User: The target is a tRNA-binding domain-containing protein from Chloropicon primus: MSGGEAKHTIDAEGLPYAPEKLERKKDVSWKDFSGVDLRAGRILRVEDFPQMRKPSYKLEVDFGPVVGKLWTSAQVTNYSKEELLGRMVVGTINLGKKKLPTGFISEFLVMGALNPDGTVKLLQLPGDTLEGSCVM

The starting antibody Fv is: VH: QVQLVETGGGLVQPGGSLRLSCEASEINSGSYNMTWVRQAPGKGLEWVSLINFFGGIKLSDSLKGRFTVSRDNSKNTMNLEMNSLRAGDTAVYYCARQLVLESYQWDVWGQGTTVTVSS VL: AIQLTQSPSSLSASVGDRVTITCQATHDIYYEFNWYQQKPGKAPKLLIYDSVNLQTGVPSRFSGSGFGTTFTFTISSLQPEDIATYFCHQSDSKSKIFGPGTKVEIK

Where does it sit?

Model: All structures and binding outcomes here are computational estimates, with nothing measured. H: and L: mark the binder's heavy and light chains, target residues have no prefix, and numbering is sequential along each chain.

The heavy chain meets acidic E13, hydrophobic L15 and L114, and basic K25 and K26. The light chain covers Q51 to R53 and K98 to T102, with salt bridges from L:E32 to R53 and L:D50 to K98.

User: What comes of N to D at position H:28, E to Y at L:32 and N to Y at L:53?

Model: Predicted affinity decreases sharply. The original residues hydrogen-bond to the K26 and K99 backbones and pair with R53. Losing these links may matter, but the variant cannot be placed reliably.

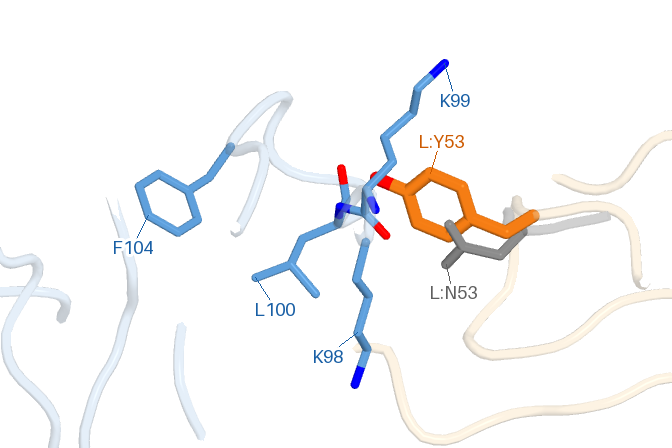
N to Y at L:53 is overlaid on the earlier pose near K98 to L100, with the old side chain gray, the new orange and target residues blue. Here and below, any dashes link polar atoms that lie close in one sampled model; only those that persist from model to model count as bonds in the text.

User: And S to N at position H:31, Y to H at L:30 and N to I at L:53?

Model: This round is expected to hurt. Histidine keeps the tyrosine's contact with R53 but loses Q51 and M52. Isoleucine rests against P101, but its side chain cannot hydrogen-bond to K99, and H:N31 only grazes K25.

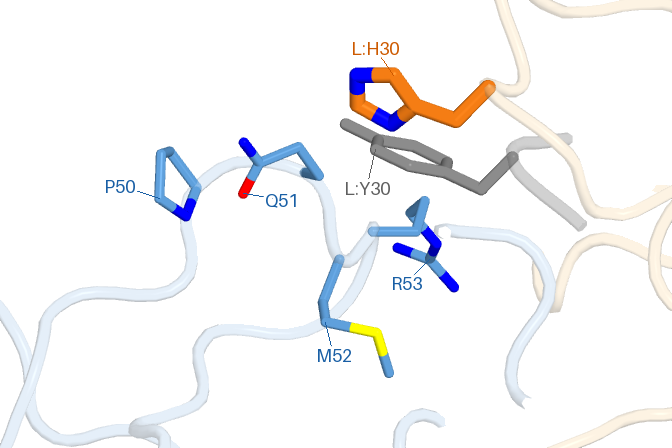
Y to H at L:30 is shown beside Q51, M52 and R53.

User: What about N to L at position H:52, Y to V at L:30 and V to A at L:52?

Model: They are computed to be strongly unfavorable. No dependable pose emerges. Leucine cannot reproduce the side-chain hydrogen bond to G14, and the smaller light-chain residues probably cover less of M52 and L100.

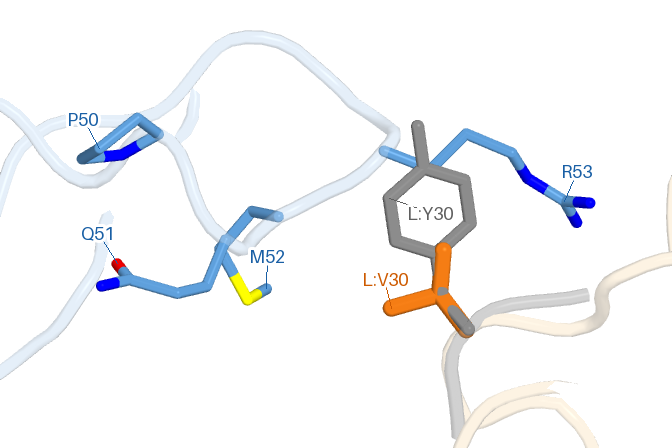
Y to V at L:30 appears with P50 to R53.

User: Next, F to M at position H:54, Y to R at L:31 and S to P at L:93?

Model: Predicted affinity decreases. The pose shifts, and methionine trades L15 for Y17 and P19. Arginine preserves the tyrosine's packing but brings positive charge near K98, a plausible penalty.

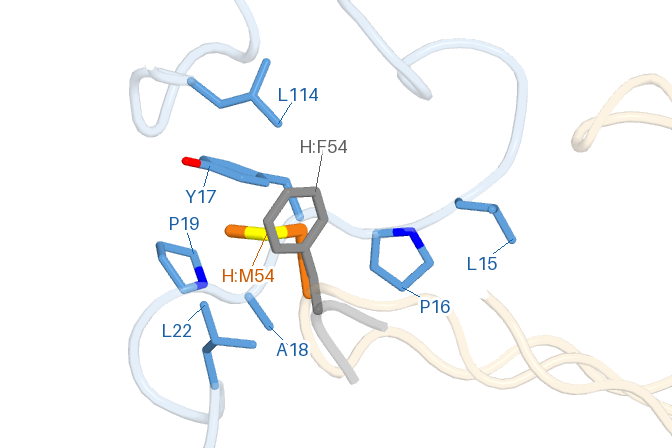
F to M at H:54 is drawn among L15, Y17, P19 and L114.

User: How about G to Q at position H:56, V to Y at L:52 and D to I at L:92?

Model: These are expected to hurt badly. Glutamine reaches L15, isoleucine meets R53, and tyrosine hydrogen-bonds to the L100 backbone. Packing against K99 is lost at L:52 and L:53, though the contacts hardly explain so large a drop.

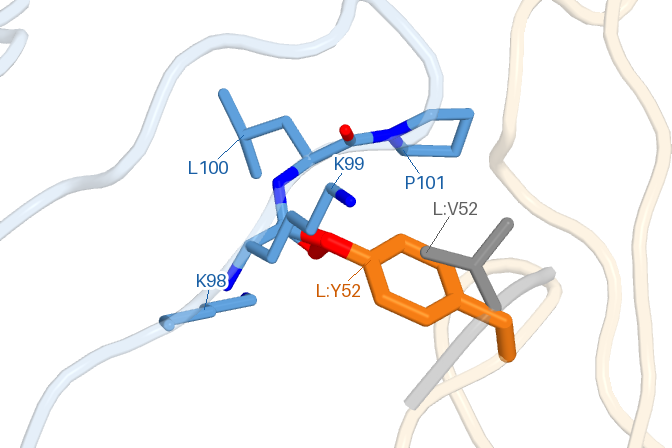
V to Y at L:52 is shown with K98 to P101.

User: What of Y to N at position L:30, Y to R at L:31 and V to K at L:52?

Model: Predicted affinity decreases steeply. The geometry is uncertain, but replacing residues that cover M52, L100 and P101 with polar and positive ones likely suits this lysine-flanked hydrophobic patch poorly.

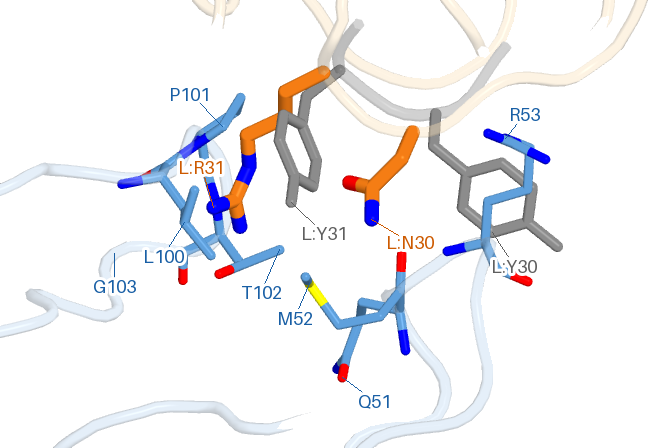
Y to R at L:31 and Y to N at L:30 are overlaid on the earlier pose near M52, R53 and P101.

User: And N to I at position H:33, L to F at H:101 and D to Q at L:92?

Model: This round is computed to be favorable, and it replaces the start as the working design. Phenylalanine lies against I10, whereas leucine has no stable contact. H:I33 stays off the target and L:Q92 only brushes R53, so the ring's hydrophobic reach is a likely contributor, though it is not tested alone.

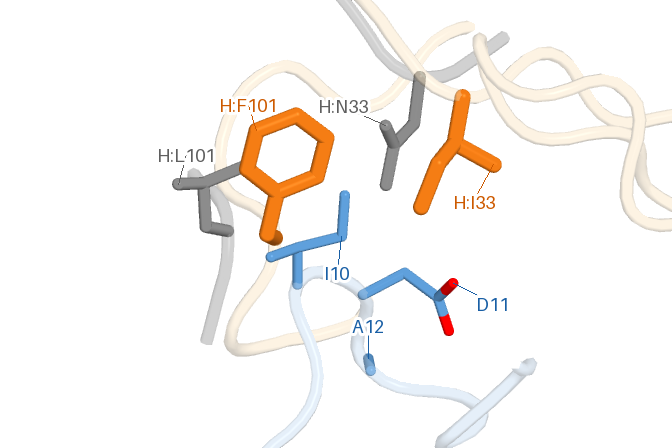
L to F at H:101 and N to I at H:33 appear with I10, D11 and A12.

User: What follows from I to T at position H:57, Y to D at L:31 and S to A at L:51?

Model: Predicted affinity is essentially unchanged, so the working design stays. Aspartate keeps P101 but gives up M52 and L100, suggesting that this tyrosine's packing is dispensable here. The other positions make little or no contact.

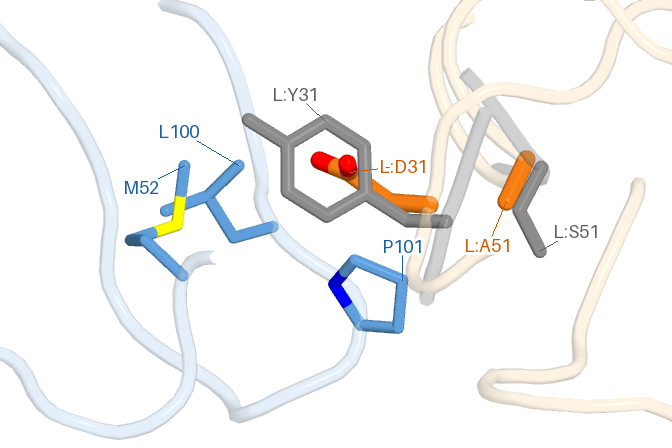
Y to D at L:31 and S to A at L:51 are shown with M52, L100 and P101.

User: What if Y to D at position L:31 comes with E to P at H:102?

Model: That pair is expected to hurt. Proline removes the glutamate's salt bridge to K54 and hydrogen bond to Q75, and the binder shifts. Since the previous round tolerates L:D31, proline is the likelier cause.

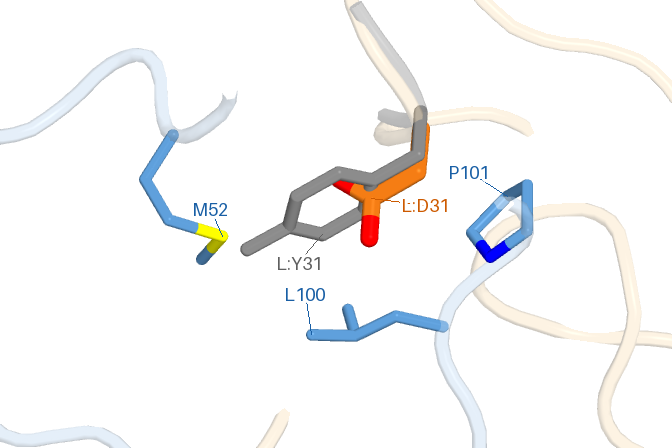
Y to D at L:31 is drawn beside M52, L100 and P101.

User: Then F to L at position H:54, K to Y at H:58 and N to E at L:53?

Model: The set is computed to be very unfavorable. Tyrosine hydrogen-bonds to the E13 and G14 backbones but forfeits the E13 salt bridge. Glutamate loses the K99 backbone bond, neighboring light-chain packing thins, and leucine exchanges L22 for Y17 and L114.

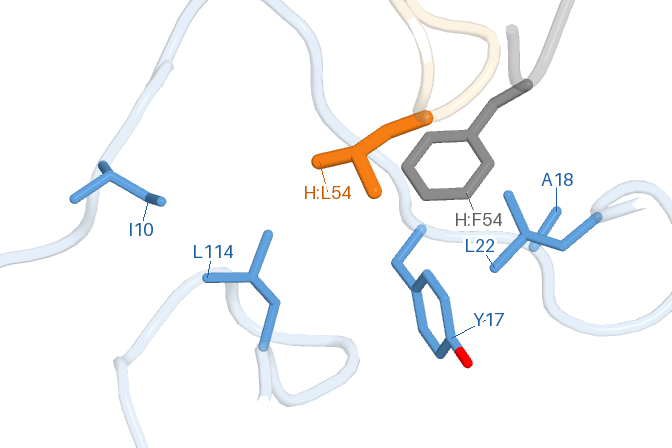
F to L at H:54 appears among Y17, L22 and L114.

User: How do G to N at position H:55 and S to T at L:51 fare?

Model: Predicted affinity increases, and both join the working design. Threonine's extra methyl group may help it settle against P101, which serine only skims. H:N55 has no lasting contact, though an indirect effect is possible. Elsewhere, H:F101 gains A12.

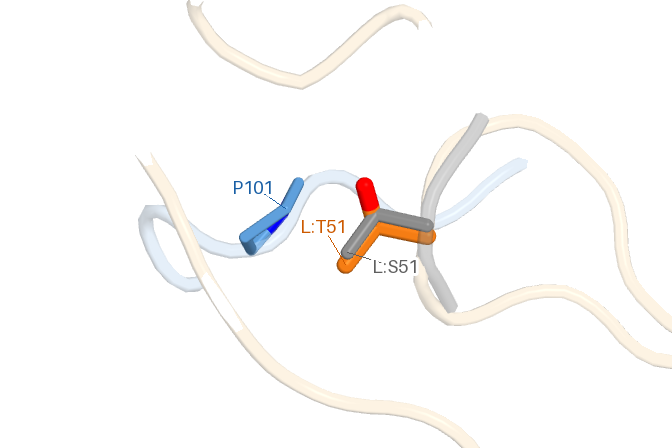
S to T at L:51 is shown beside P101.

User: And N to Y at position H:28, L to K at H:50 and N to W at L:53?

Model: They are expected to hurt greatly. The old residues touch K25, K26, E13 and K99. Bulky rings may fit poorly where asparagines sit, but without a trustworthy pose that remains conjecture.

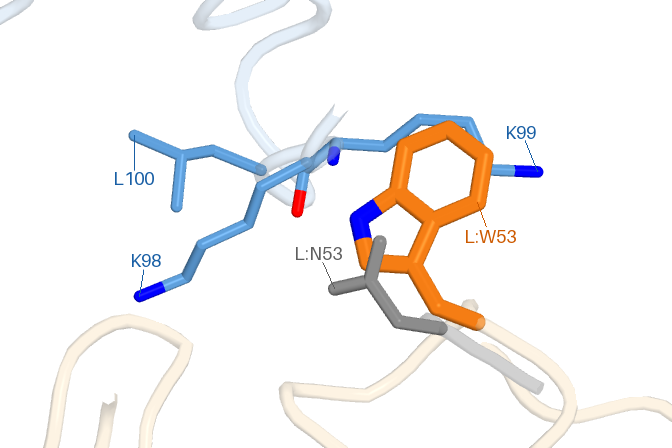
N to W at L:53 is overlaid on the earlier pose near K98 to L100.

User: What about E to P at position H:102, Y to G at L:30 and Q to D at L:92?

Model: Predicted affinity decreases greatly. Glycine abandons the packing along Q51 to R53. Proline swaps the K54 salt bridge for a backbone bond to K98, while neighboring H:F101 loses I10 and A12. Aspartate pairs with R53 and K54 but also approaches like-charged D11.

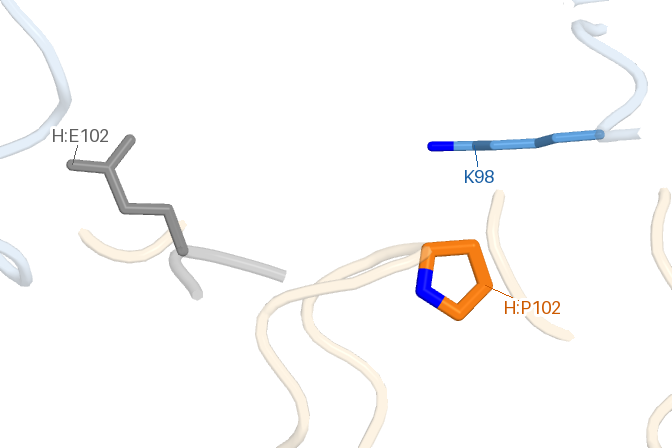
E to P at H:102 is shown near K98, with the old binder overlaid on the new pose.

User: Next, Q to R at position H:98, Q to R at H:105 and F to L at L:33?

Model: These are expected to help, and all enter the working design. Unlike the glutamine, H:R98 engages the target, forming salt bridges with D11 and E13. The pose shifts, bringing H:I33 against G14 and H:F53 against K25. Charge pairing is a plausible explanation, although the other changes could act without touching the target.

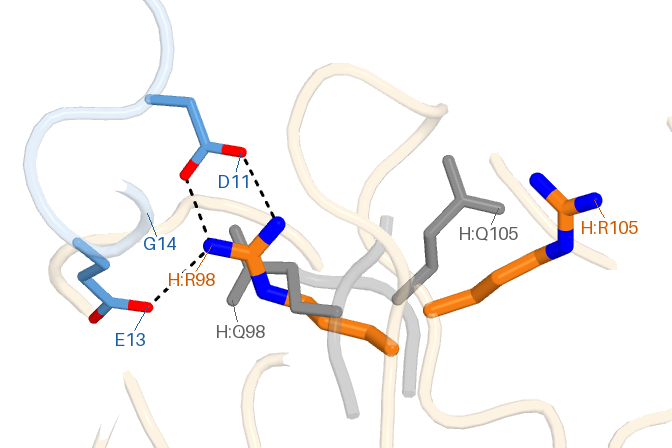
Q to R at H:98 and at H:105 appear with D11, E13 and G14.

User: How about I to P at position H:33, S to G at H:103 and Y to R at L:31?

Model: This round is computed to be highly unfavorable. It replaces residues that touch G14, hydrogen-bond to K98 and cover M52, L100 and P101. Proline and glycine might also disturb the loops, but the pose is too uncertain to tell.

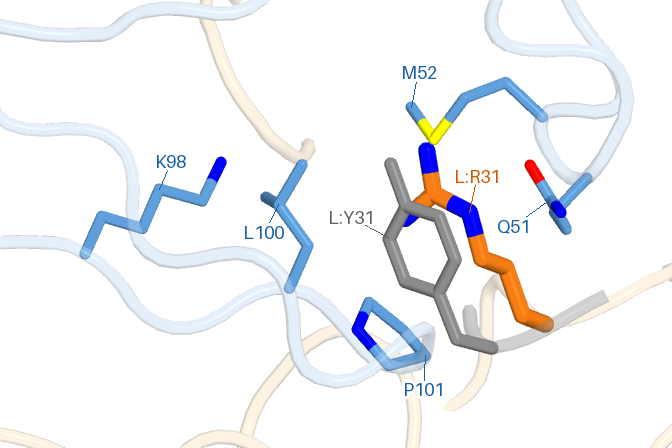
Y to R at L:31 is drawn with M52, K98, L100 and P101.

User: And S to I at position H:29, G to S at H:30 and F to I at H:53?

Model: Predicted affinity decreases sharply. The backbone hydrogen bond between H:29 and K26 disappears, and H:I53 scarcely reaches K25. The flat ring probably suits the long carbon stems of K25 and K26 better.

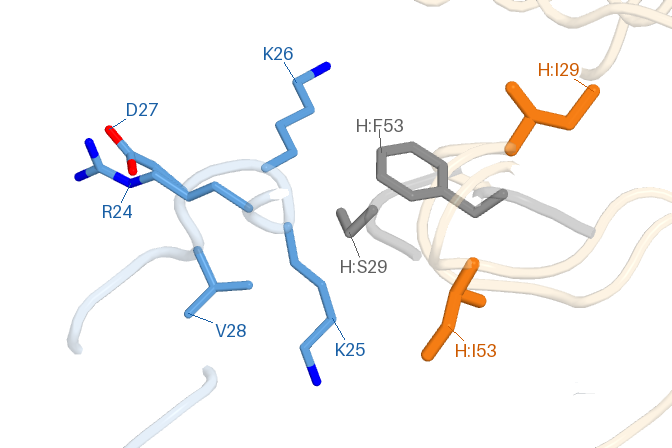
F to I at H:53 and S to I at H:29 are shown along R24 to V28.

User: What of I to A at position H:27, F to I at H:101 and E to L at L:32?

Model: They are expected to hurt severely. H:F101 nestles among I10, D11, L15 and L114, with a backbone bond to D11, and isoleucine retains none of this. Leucine still touches R53 but cannot pair with its charge, and alanine loses a faint K26 contact.

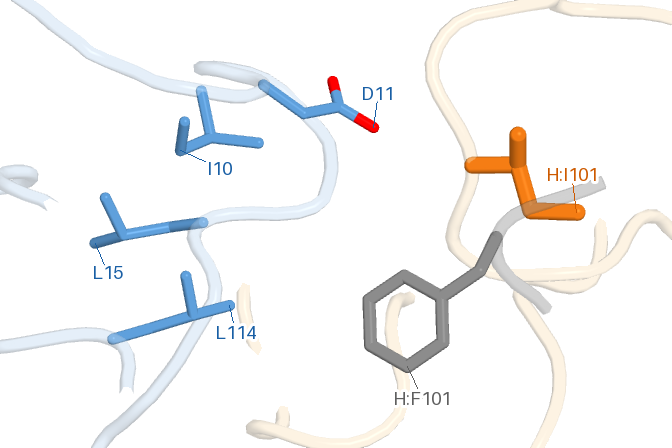
F to I at H:101 appears among I10, D11, L15 and L114.

User: Which design comes out best overall?

Model: The working design from round 14, whose predicted affinity is far above the start's: VH: QVQLVETGGGLVQPGGSLRLSCEASEINSGSYIMTWVRQAPGKGLEWVSLINFFNGIKLSDSLKGRFTVSRDNSKNTMNLEMNSLRAGDTAVYYCARRLVFESYRWDVWGQGTTVTVSS VL: AIQLTQSPSSLSASVGDRVTITCQATHDIYYELNWYQQKPGKAPKLLIYDTVNLQTGVPSRFSGSGFGTTFTFTISSLQPEDIATYFCHQSQSKSKIFGPGTKVEIK

It carries H:I33, H:N55, H:R98, H:F101, H:R105, L:L33, L:T51 and L:Q92, and its interface is modelled with confidence.

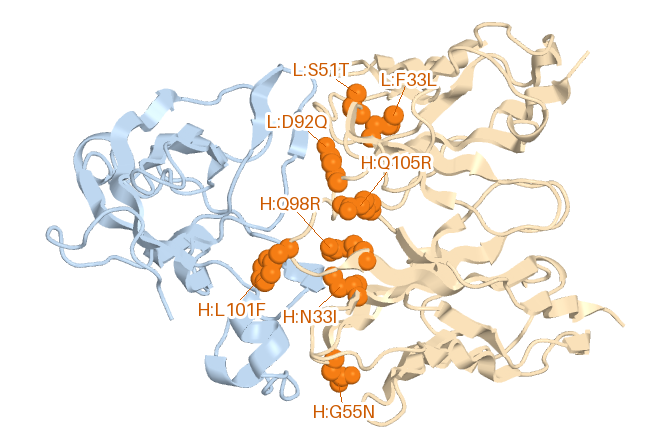
The final complex shows the target in pale blue, the binder in pale orange and the changed side chains as orange spheres.

User: So what does this target want from a binder?

Model: Because changes come in groups, preferences at single positions are inferences. The predictions favor aromatic rings at H:101 against I10, L15 and L114, at H:53 and H:54 around K25, and at L:30 along Q51 to R53. They favor complementary charges: arginine at H:98 for D11 and E13, and acidic residues at L:32 and L:50 for R53 and K98. Along K99 to P101, they favor compact side chains, with threonine at L:51, valine at L:52 and a hydrogen-bonding asparagine at L:53.

They disfavor designs that remove those rings, replace L:V52 or L:N53, neutralize L:E32, or put arginine at L:31 or proline at H:102.